A binder for the C2 domain of mouse double C2-like domain-containing protein gamma faces a mixed surface, where acidic and polar groups lie beside small nonpolar patches. Covering those patches also strips water from their polar neighbours, which then need new partners.

The target sequence is: ALGTLEFTLLFDEDNSALHCTAHRAKGLKPPAAGSVDTYVKANLLPGASKASQLRTRTVRGTREPVWEETLTYHGFTCQDAGRKTLRLCVCEDSRLRRRRRGPPLGELRVPLRKLVPNRARSFDICL

The starting antibody Fv is: VH: QVQLVQSGAEVKKPGSSVKVSCKASGGNFEIYSISWVRQAPGQGLEYLGEVFVGKGITNYNKKFKGRVTITADKSTSTAYMELSSLRSEDTAVYYCARAGDWFDPEQQRQYYWGQGTMVTVSS VL: DVVMTQSPLSLPVTLGQPASISCRSSQSLQSSEGYNSLNWFQQRPGQSPRRLIYKASNRVSGVPDRFSGSGSGTDFTLKISRVEAEDVGVYYCMQHMQLPWTFGQGTKLEIK

Predicted structure:
């Protein structure tokens, strides 16, 4: 139990786009420090690469970050929805504190086959 | 108002290339795709490919196998389709098209087309 | 590629009478959630196409209610309940399930 992540998915079929809006996280467990600087990292699986990875900006100094930032995958089709899973990770931005990069604070995976084009779907899921 | 304005008609010889422009206005050029579709005389519509303008990412119909190049210039809000090694069967009206921005209620589910560009390939 | 096949290719209709256009796909266009990624377009003489129907059965805003779409899986139908003079043109189905997007051959609707 590492907290929760709130996000919204929209498959914008006419533009062949999957929009993932990372809203906020709650209940993040701080590491050794009393505060944490975080971002959300996204990958489409299978077939993810470093070049295809998306991330939000970093929100500093809180265990309840609010990003309200949309990450968009282009070239996303109905066929991709049937085959792919979105992985979202809440990550600490260790570069701001000159720390070694550790594991994500939390991770979740969402199969995309149940998305209906042009119908936004919101999630609030445990990490 | 979303508007797509294409370059004028062209007459080309077999073996040459054509580059058709599509200037978009009335929207956020960087967040959507511009698609290209052609229509040969007396025939139906055929998808050539698209460009996702903000990132320059393209998809192509493999039928045209290396002959189609689709690009965009963000500074002028203009997409381009270039078709090389022209043949007489490439004679067609070429359209650009754009879906509406889902986040704009006035544009949701709308689909906007340019006026078409006639390309004639003849010897 | 998904092959889209329309019938008839030519459809003469008496003004005020119904018209029906069939579209078949070589692969199912139905998702696991039950929707169908099928569009219908109208191209009036001398004009660019416009979209009439999305997701097989939903009218685009501004399209008259005499137009309706139905069907699922591989078989789809566009109906015009009462043909008017302005309905002359060519009608295309298009699948939006997988790349490359593909269209039917078109159905030319004429008044006579």
């Amino acid at each position: 139990a590492l907290g929760t992540l709130e996000f919204t998915l929209l498959f914008d079929e006419d533009n062949s786009a999957l929009h993932c809006t990372a809203h906020r996280a709650k209940g993040l467990k701080p590491p050794a420090a009393g505060s944490v600087d975080t971002y959300v990292k996204a990958n489409l699986l299978p077939g993810a690469s470093k070049a295809s990875q998306l991330r939000t900006r970093t929100v500093r100094g809180t265990r309840e970050p609010v990003w309200e930032e949309t990450l968009t995958y282009h070239g996303f089709t109905c066929q991709d929805a049937g085959r792919k899973t979105l992985r979202l990770c809440v990550c600490e931005d260790s570069r701001l504190r000159r720390r070694r990069r550790g594991p994500p604070l939390g991770e979740l995976r969402v199969p995309l086959r149940k998305l209906v084009p042009n119908r936004a779907r919101s999630f609030d899921i445990c990490l | 108002q979303v508007q797509l304005v294409q370059s004028g008609a062209e007459v080309k010889k077999p073996g040459s290339s054509v580059k058709v422009s599509c200037k978009a206005s009335g929207g956020n050029f960087e967040i959507y795709s511009i698609s290209w579709v052609r229509q040969a005389p007396g025939q139906g519509l055929e998808y050539l490919g698209e460009v996702f303008v903000g990132k320059g990412i393209t998809n192509y119909n493999k039928k045209f196998k290396g002959r189609v190049t689709i690009t965009a210039d963000k500074s002028t809000s203009t997409a381009y389709m270039e078709l090389s090694s022209l043949r007489s069967e490439d004679t067609a009206v070429y359209y650009c098209a754009r879906a509406g921005d889902w986040f704009d209620p006035e544009q949701q589910r709308q689909y906007y087309w340019g006026q078409g560009t006639m390309v004639t390939v003849s010897s | 590629d998904v092959v889209m096949t329309q019938s008839p290719l030519s459809l003469p209709v008496t003004l005020g009478q119904p018209a029906s256009i069939s579209c078949r796909s070589s692969q199912s266009l139905q998702s696991s959630e039950g929707y169908n990624s099928l569009n219908w377009f109208q191209q009036r003489p001398g004009q660019s196409p416009r979209r009439l129907i999305y997701k097989a059965s939903n009218r685009v805003s501004g399209v008259p209610d005499r137009f309706s779409g139905s069907g699922s899986g591989t078989d789809f139908t566009l109906k015009i309940s009462r043909v008017e003079a302005e309905d002359v043109g060519v009608y295309y189905c298009m699948q939006h399930m997988q790349l490359p997007w593909t269209f039917g051959q078109g159905t030319k609707l004429e008044i006579k």

Numbering is sequential along each chain, and each step is compared with the best design so far, the reference. All structures and binding effects here are computed and would need confirming by experiment.

## Step 1: Heavy-chain Ile31

Heavy-chain Ile31 to Arg makes predicted binding stronger. Neither side chain holds a steady target contact from this CDR-H1 position. Elsewhere, heavy-chain Arg109 gains salt bridges to target Glu13 and Asp14 and a hydrogen bond to target Asn118, so the benefit may be indirect. Arg31 is kept.

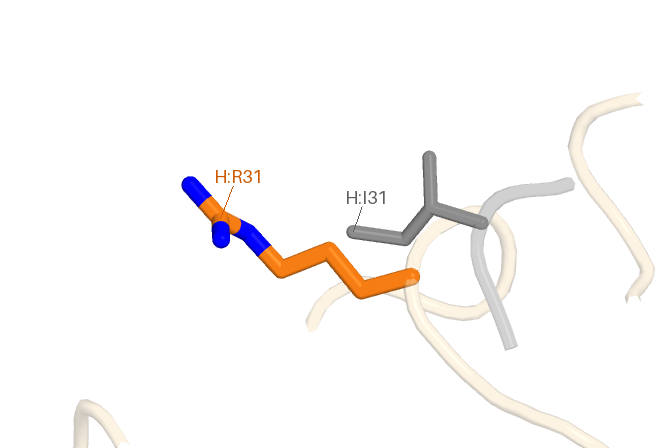
Heavy-chain Ile31 (gray) to Arg (orange), with no target residue (blue in other close-ups) near enough to draw. The close-ups each come from a single predicted structure, whose polar contacts are dashed; the discussion ignores those that don't recur across predictions.

## Step 2: Light-chain Gln98

In the model, light-chain Gln98 to His appears to compromise binding. This CDR-L3 glutamine both hydrogen-bonds to target Gln79 and rests against it, whereas histidine keeps only the bond. Both heavy-chain Arg109 salt bridges also disappear, suggesting that the ring disturbs the wider fit. Gln98 stays.

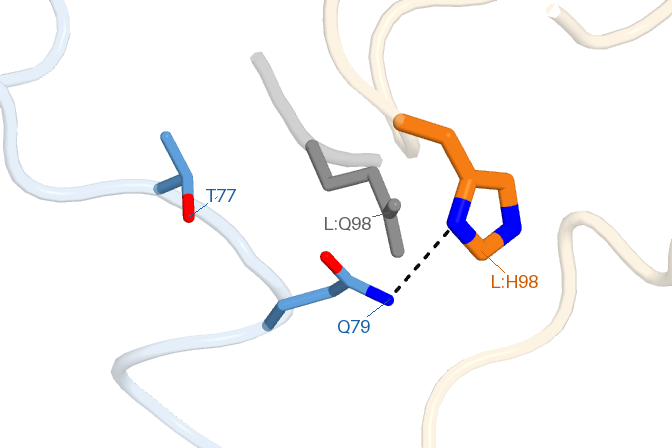
Light-chain Gln98 to His, with target Thr77 and Gln79.

## Step 3: Heavy-chain Arg31

The prediction for heavy-chain Arg31 to Ser is essentially no change. Arginine has no steady partner, and serine only grazes target Asn15. Heavy-chain Arg109 loses its bridge to target Glu13 at no evident cost. Positive charge at position 31 thus seems dispensable, though the reference retains it.

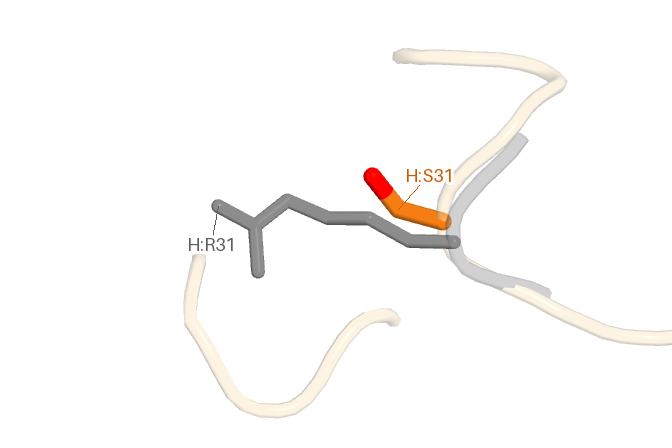
Heavy-chain Arg31 to Ser, with no target residue near enough to draw.

## Step 4: Light-chain Glu33

With light-chain Glu33 to Asp, the complex is expected to be far less stable. The CDR-L1 glutamate lies against target Lys114, but the variant cannot be placed reliably. Aspartate keeps the charge and loses one methylene, so reach or loop shape may matter. Glu33 stays.

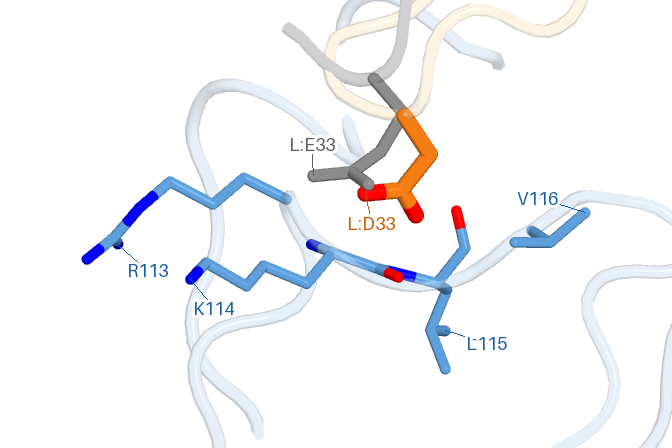
Light-chain Glu33 to Asp, with target Arg113 through Val116.

## Step 5: Heavy-chain Arg31 and light-chain Glu33

The variant combining heavy-chain Arg31 to Lys with light-chain Glu33 to Asp is predicted to bind far worse. Again no dependable arrangement emerges. The aspartate alone does similar damage, and lysine offers no rescue. Neither substitution is kept.

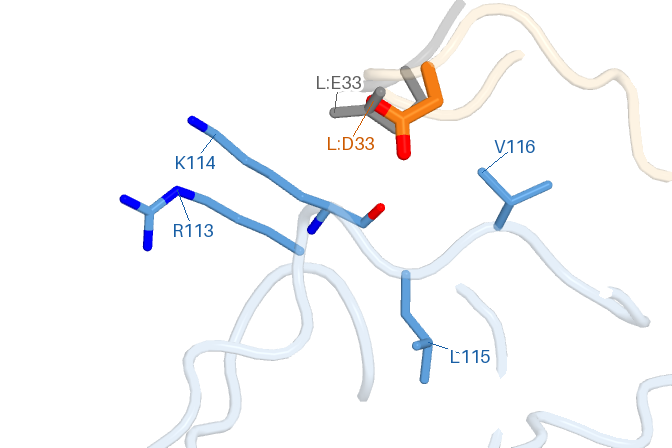
Light-chain Glu33 to Asp in the double variant, with target Arg113 through Val116.

## Step 6: Light-chain His96

Light-chain His96 to Ser makes modelled binding weaker. The CDR-L3 histidine lies against target Glu13 and Asp14, while serine scarcely reaches Glu13. Heavy-chain Arg109 also loses its bridges to both, so the ring plausibly helps organize the interface around this acidic pair. His96 stays.

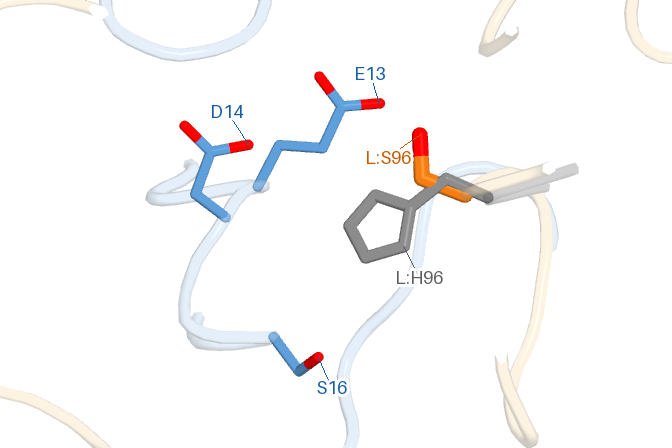
Light-chain His96 to Ser, with target Glu13, Asp14 and Ser16.

## Step 7: Light-chain Gln98

By calculation, light-chain Gln98 to Tyr appears to compromise binding severely. Glutamine's pairing with target Gln79 gives way to an uncertain complex. Both rings tried here fare worse, suggesting a preference for a slender, flexible amide. The reference stands.

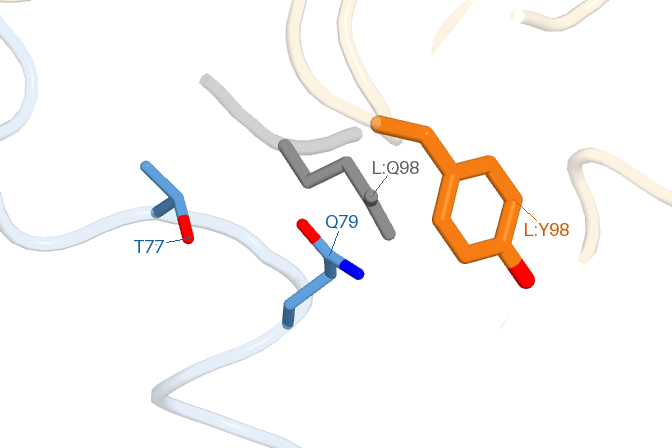
Light-chain Gln98 to Tyr, with target Thr77 and Gln79.

## Step 8: Light-chain Tyr35

The forecast for light-chain Tyr35 to Ile is a large loss. The CDR-L1 tyrosine covers target Cys78 and Pro117. A shorter, branched side chain may fail to span that patch, although no trustworthy structure is available to show it. Tyr35 stays.

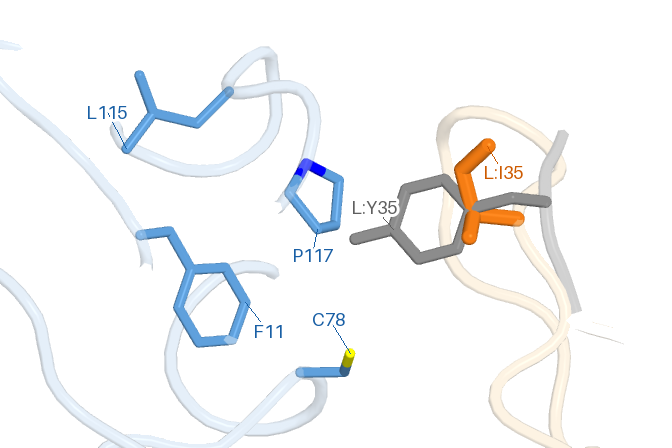
Light-chain Tyr35 to Ile, with target Phe11, Cys78, Leu115 and Pro117.

## Step 9: Heavy-chain Trp102

If the binder acquires heavy-chain Trp102 to Val, the complex is predicted to be more stable. In CDR-H3, valine preserves tryptophan's contacts with target Leu10 and Asn118 and adds target Asp12. The compact side chain may settle more easily against this surface. Val102 joins the reference.

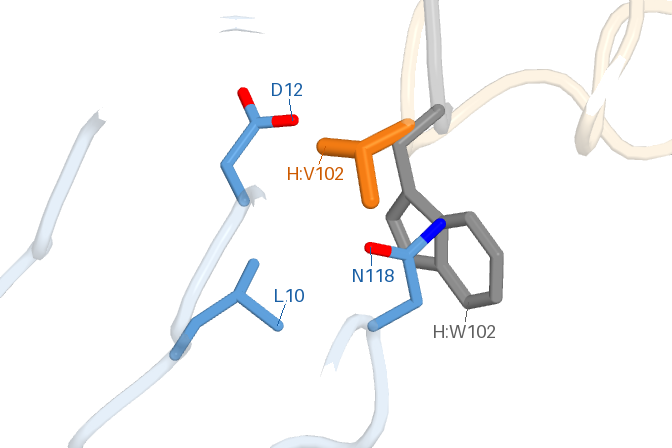
Heavy-chain Trp102 to Val, with target Leu10, Asp12 and Asn118.

## Step 10: Heavy-chain Lys55

The heavy-chain Lys55 to Glu variant is expected to bind about equally well. The CDR-H2 lysine skims target Thr72 and His74, whereas glutamate leans on His74 and hydrogen-bonds to it. The new bond may merely repay the cost of dehydrating a carboxylate. Lys55 stays.

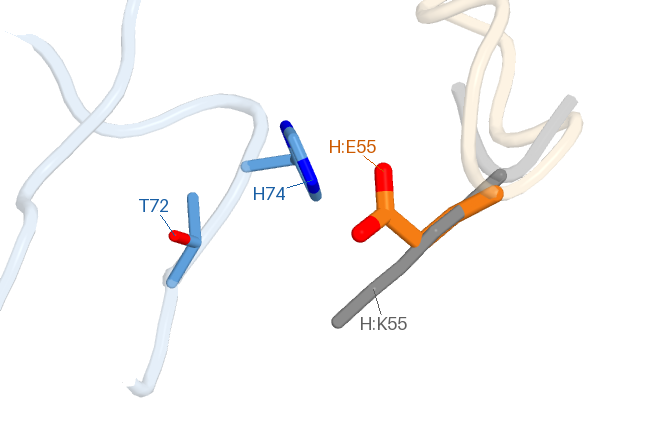
Heavy-chain Lys55 to Glu, with target Thr72 and His74.

## Step 11: Heavy-chain Gln108 and light-chain Ser31

Together, heavy-chain Gln108 to Leu and light-chain Ser31 to Phe make computed binding stronger. Position 108, in CDR-H3, only brushes target Asn118 before and after. In CDR-L1, where serine has no steady partner, phenylalanine nestles against target Cys78, Ala81, Arg113 and Pro117. Light-chain Tyr35 exchanges target Cys78 for a hydrogen bond to target Glu13, and light-chain Glu33 releases target Lys114.

Burial of the new ring is a plausible explanation, but neither substitution is tested alone. Both are carried forward.

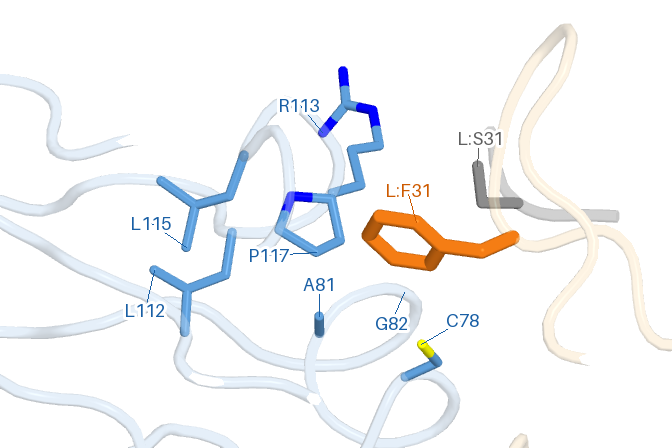
Light-chain Ser31 to Phe, with target residues including Cys78, Ala81, Arg113 and Pro117.

## Step 12: Heavy-chain Phe52

As modelled, heavy-chain Phe52 to Trp appears neutral. The larger CDR-H2 ring remains on target His74 while trading target Ser16 and Gly75 for Asn15 and Ala17, apparently an even exchange. Phe52 stays.

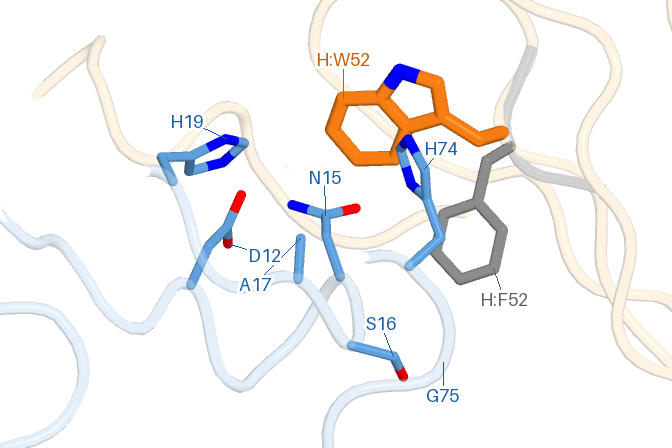
Heavy-chain Phe52 to Trp, with target residues including Asn15, Ser16, Ala17, His74 and Gly75.

## Step 13: Heavy-chain Tyr32 and Val102

The prediction for heavy-chain Tyr32 to Gln with heavy-chain Val102 to Lys is no appreciable change. Position 32, in CDR-H1, grazes target Asn15 either way. Lysine leaves valine's partners, target Asp12 and Asn118, and hydrogen-bonds to target Ser16 and the Glu13 backbone. The antibody also sits differently, which complicates any local explanation. Neither substitution is kept.

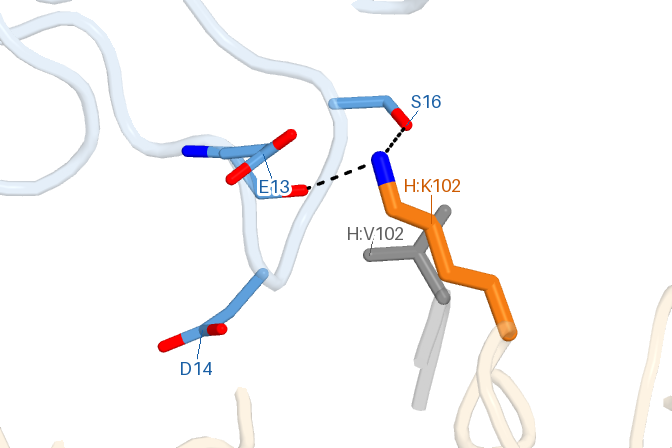
Heavy-chain Val102 to Lys, with the old binder overlaid on the new pose beside target Glu13, Asp14 and Ser16.

## Step 14: Light-chain Ser37

With light-chain Ser37 to Asp, the complex is expected to be much less stable. The CDR-L1 serine lightly touches target Glu13 and Cys78. Aspartate brings a negative charge close to that glutamate, so repulsion is the likely cause. Ser37 stays.

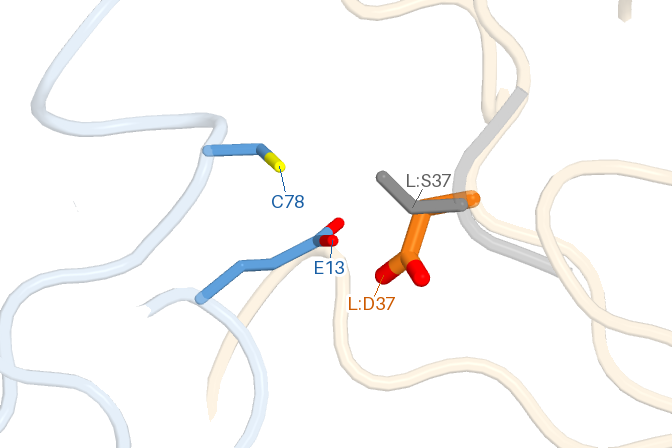
Light-chain Ser37 to Asp, with target Glu13 and Cys78.

## Step 15: Heavy-chain Phe103

The heavy-chain Phe103 to Gly variant is predicted to bind about as well as the reference. Removing this CDR-H3 ring ends its contact with target Leu10, which therefore seems to contribute little overall. Phe103 is retained.

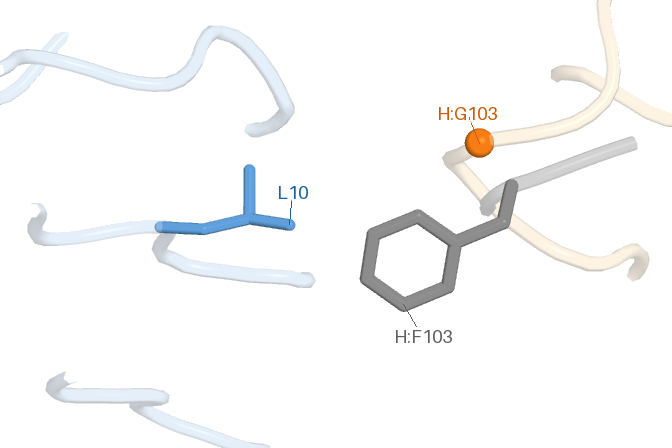
Heavy-chain Phe103 to Gly, with target Leu10.

## Step 16: Light-chain Trp101

Light-chain Trp101 to Lys makes predicted binding stronger. The CDR-L3 tryptophan rests on target Thr77, whereas lysine just reaches target Asp14. Heavy-chain Glu50 and light-chain His96 gain hydrogen bonds to target Ser16, and His96 gains another to the target Glu13 backbone. These bonds and a positive charge near the acidic loop may explain the gain, although lysine forms no salt bridge with the target. Lys101 is kept.

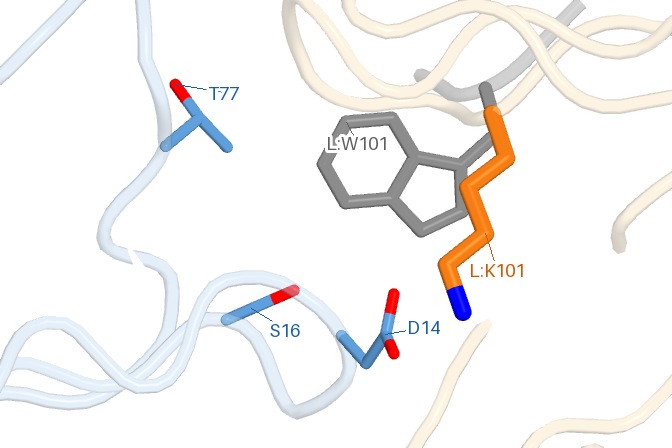
Light-chain Trp101 to Lys, with target Asp14, Ser16 and Thr77.

## The resulting design

The best design carries heavy-chain Arg31, Val102 and Leu108 with light-chain Phe31 and Lys101. It is predicted to bind far better than the start, through a confidently modelled interface.

Its sequence is: VH: QVQLVQSGAEVKKPGSSVKVSCKASGGNFERYSISWVRQAPGQGLEYLGEVFVGKGITNYNKKFKGRVTITADKSTSTAYMELSSLRSEDTAVYYCARAGDVFDPEQLRQYYWGQGTMVTVSS VL: DVVMTQSPLSLPVTLGQPASISCRSSQSLQFSEGYNSLNWFQQRPGQSPRRLIYKASNRVSGVPDRFSGSGSGTDFTLKISRVEAEDVGVYYCMQHMQLPKTFGQGTKLEIK

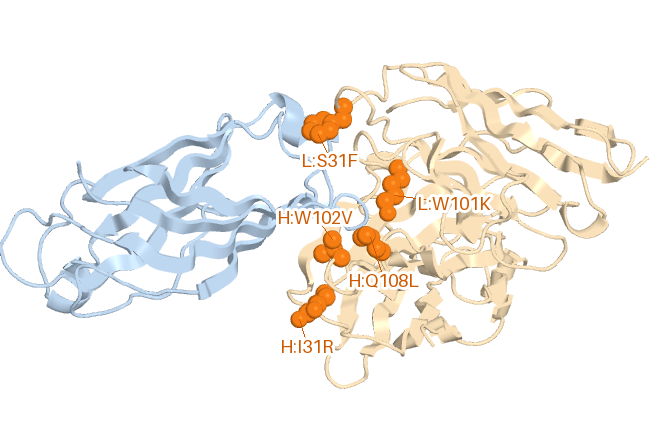
The final complex, with the target pale blue, the binder pale orange and the substituted side chains as orange spheres.

The predictions favor positive charges and hydrogen-bond donors around target Glu13 and Asp14. Heavy-chain Arg109 and light-chain Arg51 supply salt bridges, supported by light-chain Tyr35, Ser37 and His96, with Lys101 nearby. They also favor a compact nonpolar residue at heavy-chain 102, a flexible amide at light-chain 98 facing target Gln79, and possibly an aromatic ring at light-chain 31, tested only alongside heavy-chain Leu108. Either aromatic tried at heavy-chain 52 suits target His74.

The changes to avoid all lie in the light chain: aspartate at 33 or 37, a ring at 98, and replacement of the rings at 35 and 96 with smaller side chains.